The target is the cyclin-dependent kinases regulatory subunit from Mesangiospermae.

Target sequence: MGQIKYSEKYFNDTYEYRILVLPPEVAKLLPKNRLLSENEWRAIGVQQSRGSVHYAIHHLETHIMLFRRRINYQQQ

Starting nanobody, numbered sequentially along the chain: EVQLVESGGGLVQPGGSLRLSCAASGFNIYYLIGIGWVRRAPGKGEELVAYILPILDVTWYADSVKGRFTISADISKNTAYLQMNSLRVEDTAVYYCARWDVLAAFKKNFDYWGQGTLVTVSS

All structures and binding effects here are computed predictions, untested by experiment.

## Round 1: L32, V58 and L103

The nanobody edits L32->I, V58->W and L103->Y make it less likely to bind, by the model. In the starting design, L32 in CDR1 lies against target I19 and I64, V58 in CDR2 against target Y17, and L103 in CDR3 against target S7 and V21. The variant has no reliable placement, so its contacts cannot identify the costly edit. The starting design remains the baseline.

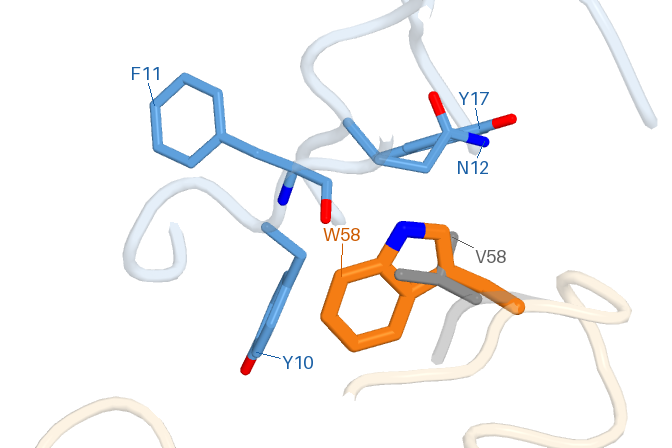
V58->W near target Y10, F11, N12 and Y17, with the old side chain gray, the new one orange and target residues blue. Each close-up shows one of several predicted models, with close polar atoms joined by dashes; the text follows the consensus of the predictions, so the two can differ.

## Round 2: L53 and V58

Pairing L53->I with V58->W lowers the modeled likelihood of binding, and the baseline stays. Binder L53 rests on target Y10 and V58 on target Y17, but their replacements' contacts are uncertain. V58->W is common to both rounds so far, making it a suspect, although neither isolates it.

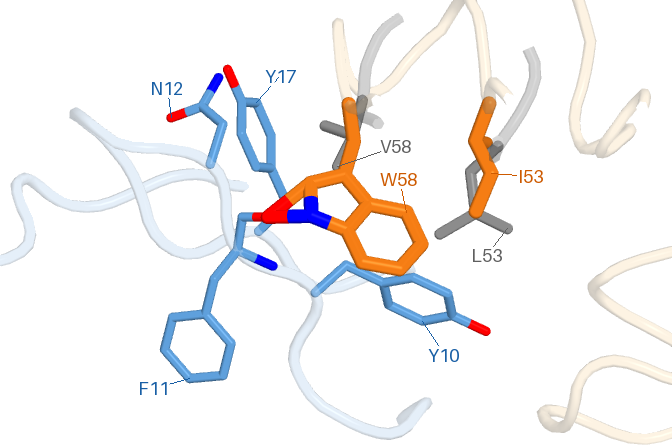
V58->W and L53->I beside target Y10, F11, N12 and Y17.

## Round 3: L103

With L103->F alone, the nanobody is more likely to bind, by the model, and becomes the baseline. Phenylalanine keeps leucine's contacts with target S7 and V21 and also reaches K5 and Y6. Its broad ring plausibly covers this target loop better.

Nearby, binder V102 gains contact with target S7 and a backbone-to-backbone hydrogen bond with target E8. Binder K108 loses its salt bridge to that glutamate, while binder L32 trades target I19 for V21.

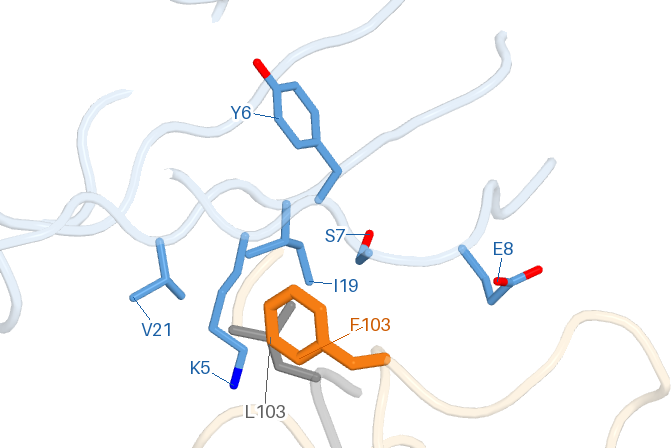
L103->F among target K5, Y6, S7, E8, I19 and V21.

## Round 4: V102

V102->P leaves the predicted chance of binding about the same. Proline preserves the backbone hydrogen bonds to target E8 and Y10 and still touches Y10, but gives up S7 and I19. Binder F103 picks up target I19, and binder Y31 hydrogen-bonds to target H63, perhaps offsetting the loss. The baseline keeps valine.

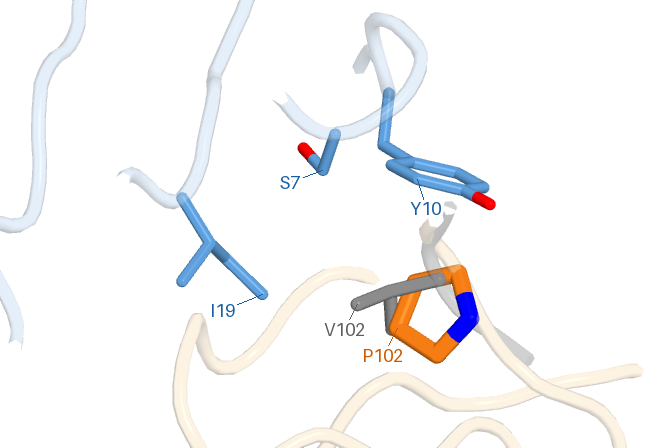
V102->P next to target S7, Y10 and I19.

## Round 5: Y30, L56 and W100

Together, Y30->T, L56->M and W100->V make binding far less likely in the model and are dropped. In the baseline, Y30 leans on target H58, L56 nestles against target Y17, I19 and L66, and W100 both touches and hydrogen-bonds to target Y10. The variant cannot be placed with confidence. Disturbing three contact sites at once may be too much, but their shares are unknown.

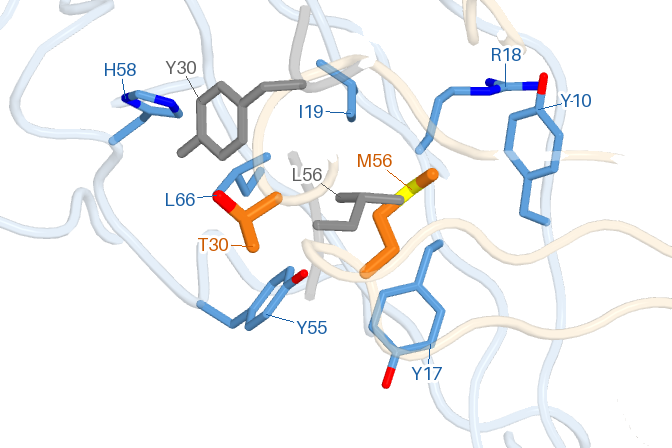
L56->M and Y30->T with target residues including Y17, I19, H58 and L66.

## Round 6: L32

The single edit L32->V yields a design far less likely to bind, by the model, so leucine stays. It contacts target V21 and I64, hydrophobic residues on the strands, while the valine variant finds no dependable pose. Valine is shorter and branches closer to the backbone, which suggests that this patch needs reach as well as hydrophobicity.

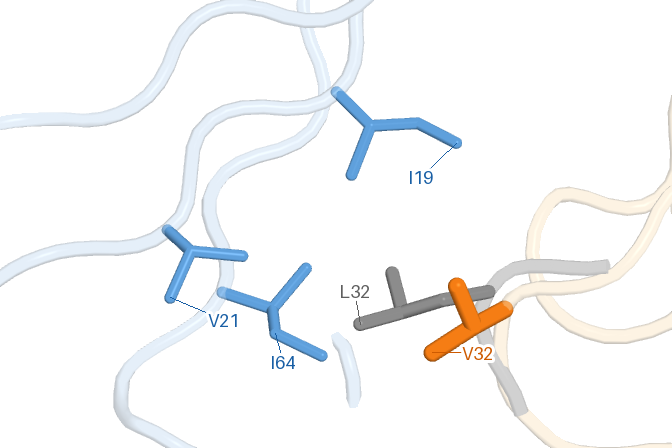
L32->V, with the variant laid onto the earlier design's pose, near target I19, V21 and I64.

## Round 7: V58

On its own, V58->W reduces the predicted likelihood of binding, and the baseline is unchanged. Valine sits against target Y17, whereas the pose with tryptophan is uncertain. The bulky double ring may be hard to accommodate. This isolates a cost that could also have contributed in rounds 1 and 2.

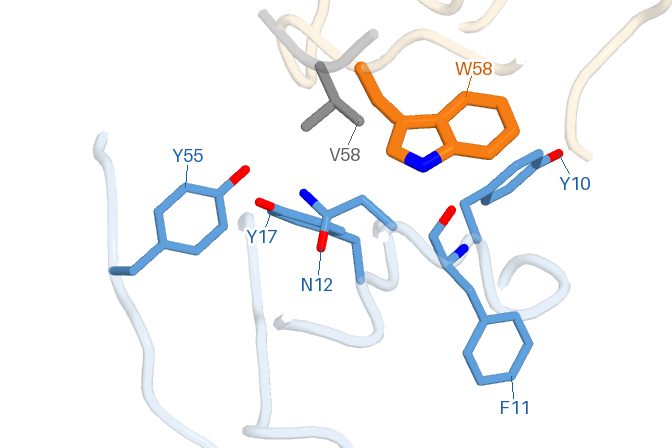
V58->W beside target Y10, F11, N12, Y17 and Y55.

## Round 8: V58, W100 and F106

After V58->F, W100->I and F106->V, the model finds binding about as likely as before, and the baseline stands. Binder F58 keeps target Y17 and adds Y10, F11 and N12, so an aromatic ring smaller than tryptophan's can fit in this combination.

Binder I100 loses tryptophan's hydrogen bond and packing with target Y10. Position 106 goes from grazing target E8 to resting on Y10, and binder L32 regains target I19. These gains and losses may cancel.

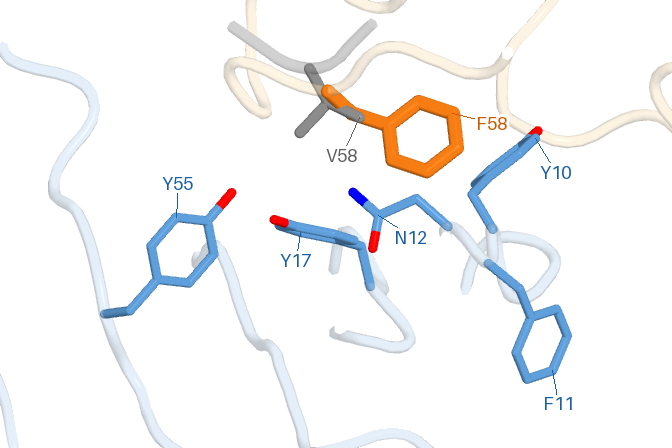
V58->F beside target Y10, F11, N12, Y17 and Y55.

## Round 9: Y30, Y51 and L53

A design carrying Y30->S, Y51->F and L53->F is far less likely to bind, by the model, and is set aside. Baseline Y30 contacts target H58, Y51 brushes target Y10 and F11, and L53 lies on target Y10. No trustworthy pose emerges afterward. Losing the ring at 30 or crowding the target with one at 53 could each be responsible.

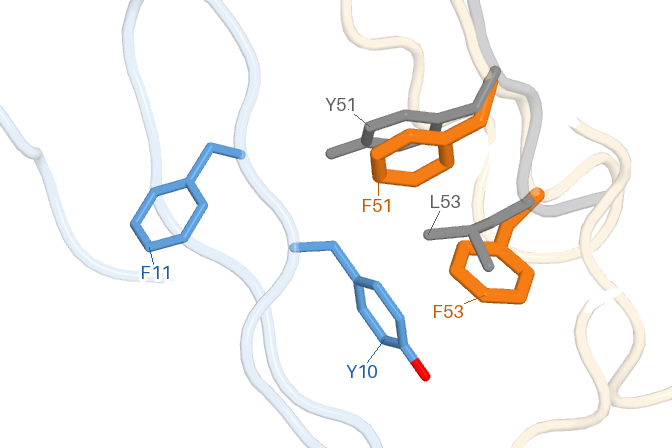
L53->F and Y51->F near target Y10 and F11.

## Round 10: Y31, W100 and F106

Combining Y31->S, W100->R and F106->R makes binding more likely, by the model, and all three enter the baseline. Binder Y31 lies against target E61 and I64, whereas the small serine hydrogen-bonds to E61, a natural pairing of hydroxyl and carboxylate. Binder Y30 gains a backbone hydrogen bond to target H58, and binder V58 reaches target Y10.

Neither arginine makes a steady contact here. The interactions of binder W100 with target Y10 disappear, and binder V102 loses target S7 and its backbone hydrogen bonds to E8 and Y10. These mixed changes do not fully explain the gain.

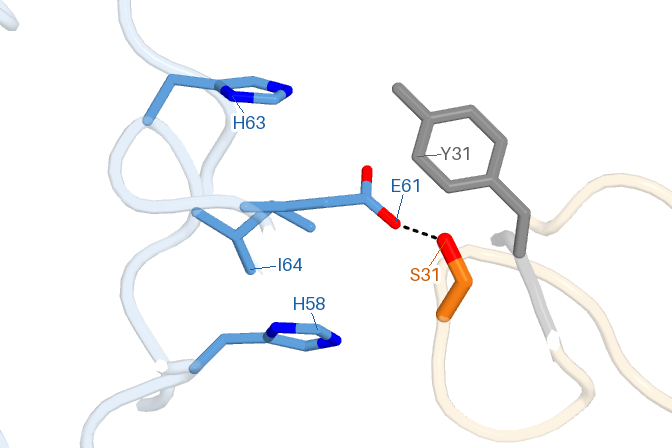
Y31->S among target H58, E61, H63 and I64.

## Round 11: L32 and L53

L32->Y and L53->V raise the modeled likelihood of binding and are carried forward. Both positions keep their partners: target V21 and I64 for 32, and target Y10 for 53. Tyrosine fits the idea that position 32 needs reach, though neither edit is tested alone.

Elsewhere, binder R100 now forms a salt bridge with target E8 and a hydrogen bond with Y10, and binder V58 touches target F11. The benefit may partly reflect how the other residues settle.

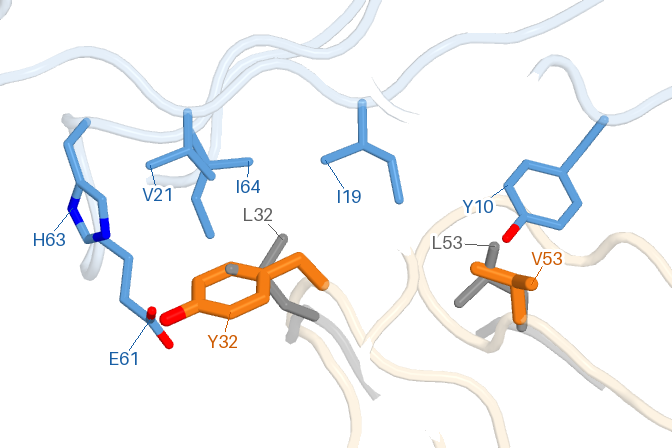
L32->Y and L53->V with target residues including Y10, V21 and I64.

## Round 12: G34, I55 and F110

With G34->E, I55->L and F110->Y, the design is more likely to bind, by the model, and takes over as the baseline. Glycine has no steady target contact, but glutamate can accept a hydrogen bond and forms one with target Y10. Binder L55 keeps isoleucine's contacts with target I19, H58 and L66, position 110 has no lasting contact either way, and binder V58 loses target F11. The new hydrogen bond is a plausible explanation, but its effect is not isolated.

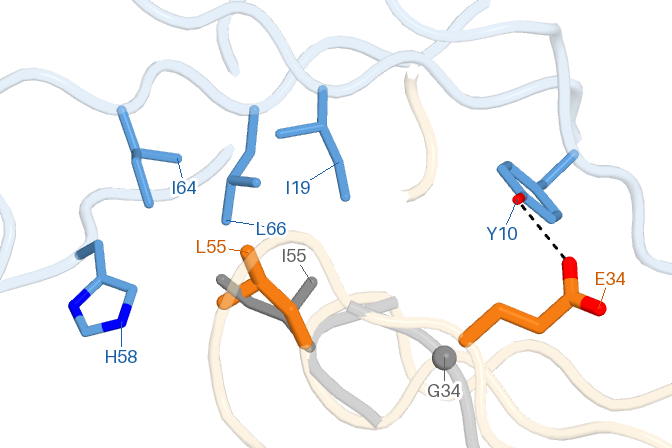
I55->L and G34->E near target Y10, I19, H58, I64 and L66.

## Round 13: Y30, L55 and V58

The edits Y30->H, L55->M and V58->E leave the nanobody far less likely to bind in the model, and none is kept. Baseline Y30 and L55 both contact target H58, with L55 also covering I19 and L66, while binder V58 meets target Y10 and Y17. The variant's pose is unreliable. A charge against those aromatic rings may be costly, as may the altered fit around the target histidine.

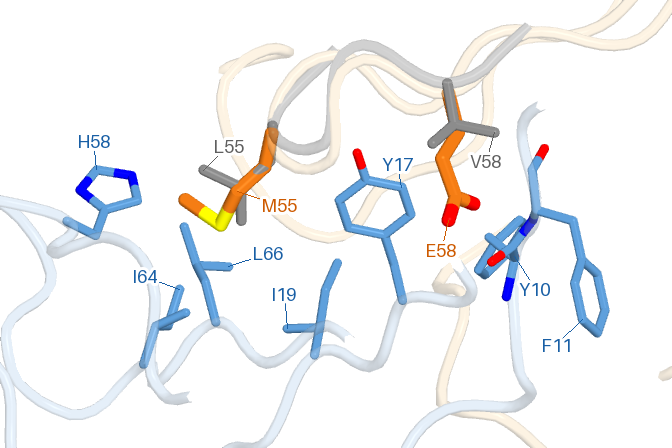
L55->M and V58->E, with the variant laid onto the earlier design's pose, near target Y10, Y17, I19, H58 and L66.

## Round 14: Y30 and L56

When Y30->L accompanies L56->Y, predicted binding becomes far less likely, and the baseline holds. Binder Y30 offers target H58 both packing and a backbone hydrogen bond, and binder L56 fits among target Y10, Y17 and I19. Tyrosine may be too large for that space, or leucine a poor substitute at 30. Without a credible pose, both remain guesses.

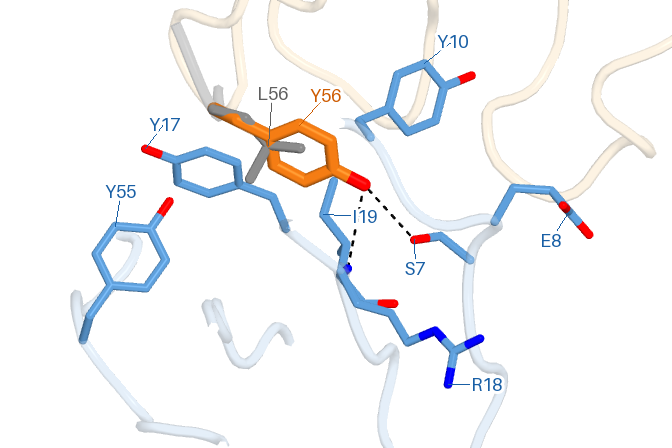
L56->Y among target residues including Y10, Y17 and I19.

## Round 15: Y30, L55 and F103

Y30->N, L55->Q and F103->S sharply lower the modeled chance of binding and are discarded. Binder N30 loses target H58, Q55 loses target I19, H58 and L66, and S103 keeps only target I19 from a patch that also includes K5, Y6, S7 and V21.

The pose shifts: binder Y32 moves from target V21 and I64 to H58 and L66, binder S31 loses target E61, and binder L56 gains a backbone hydrogen bond to target N12. The polar replacements probably cannot supply the lost nonpolar packing.

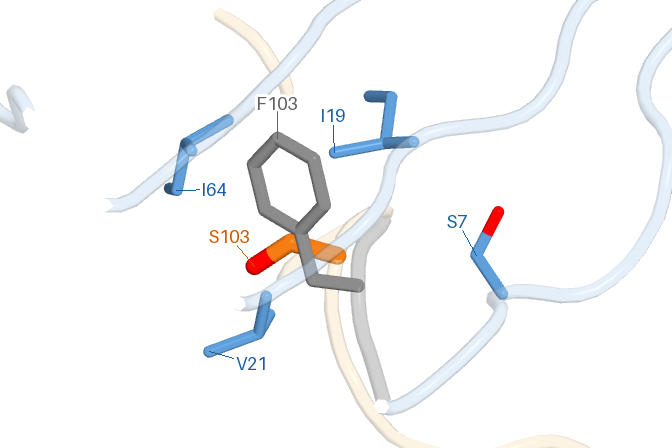
F103->S, with the old binder laid onto the new pose, near target S7, I19, V21 and I64.

## Round 16: N28, F103 and R106

A variant with N28->K, F103->W and R106->H is less likely to bind, by the model, so the baseline remains. Position 28 has no steady contact before or after. Tryptophan keeps most of phenylalanine's partners but misses target I19, and histidine loses the salt bridge that R106 makes with target E8 in the current baseline.

Hydrogen bonds appear from binder Y32 to target H63 and between the backbones of binder A104 and target Y6. However, binder Y30 and S31 lose theirs, and V102 leaves target I19. The losses apparently outweigh the gains.

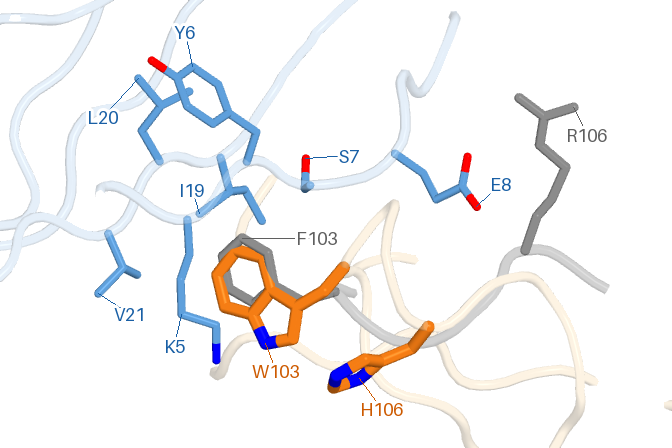
F103->W and R106->H with target residues including K5, Y6, E8, I19 and V21.

## Round 17: S31, V53 and P54

Introducing S31->N, V53->N and P54->I makes binding far less likely, by the model, and the edits are not kept. Binder N31 loses serine's hydrogen bond to target E61 and only grazes I64. Binder N53 still touches target Y10, though with a polar side chain, and binder V102 loses target I19. Position 54 has no steady contact in either design, but removing proline may loosen CDR2.

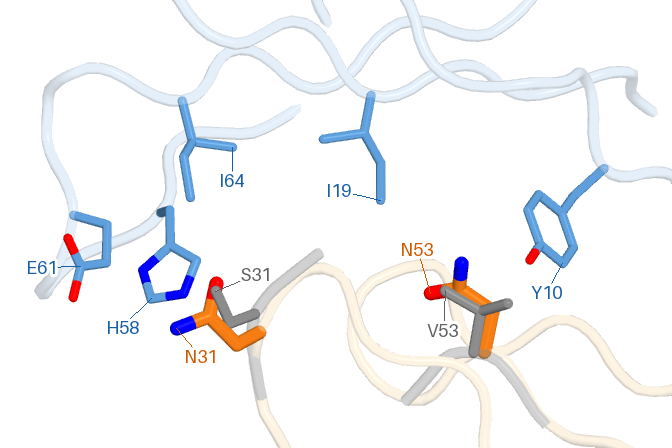
V53->N and S31->N near target Y10, I19, H58, E61 and I64.

## What the predictions favor

The best design is the round 12 baseline, which the model finds far more likely to bind than the start. It carries Y31->S, L32->Y, G34->E, L53->V, I55->L, W100->R, L103->F, F106->R and F110->Y, and its interface is predicted with confidence.

Final sequence: EVQLVESGGGLVQPGGSLRLSCAASGFNIYSYIEIGWVRRAPGKGEELVAYIVPLLDVTWYADSVKGRFTISADISKNTAYLQMNSLRVEDTAVYYCARRDVFAARKKNYDYWGQGTLVTVSS

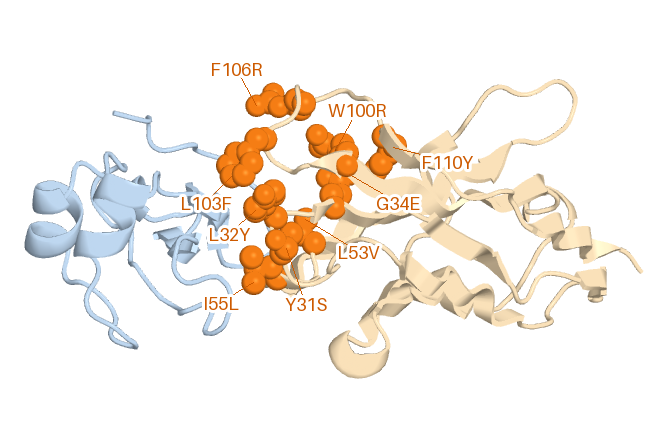
The final complex, with the target pale blue, the binder pale orange and side chains that differ from the start as orange spheres.

The predictions favor hydrophobic coverage of target Y17, I19, V21, I64 and L66, supplied by binder Y32, L55, L56, V58, V102 and F103. The clearest single-edit evidence supports phenylalanine at 103 and more reach than valine at 32. Target Y10 is another hub, surrounded by binder Y51, V53, L56, V58 and V102. Polar partners, all introduced in combinations, complete the interface: binder E34 for target Y10, S31 for target E61, and R106 for target E8.

The predictions disfavor valine at binder position 32 and tryptophan at 58. Combined edits also argue, less directly, against polar side chains at 53, 55, 58 and 103 and against replacing L56. Every variant lacking binder Y30 fares far worse, though always alongside other edits, so the cautious choice is to keep that tyrosine against target H58.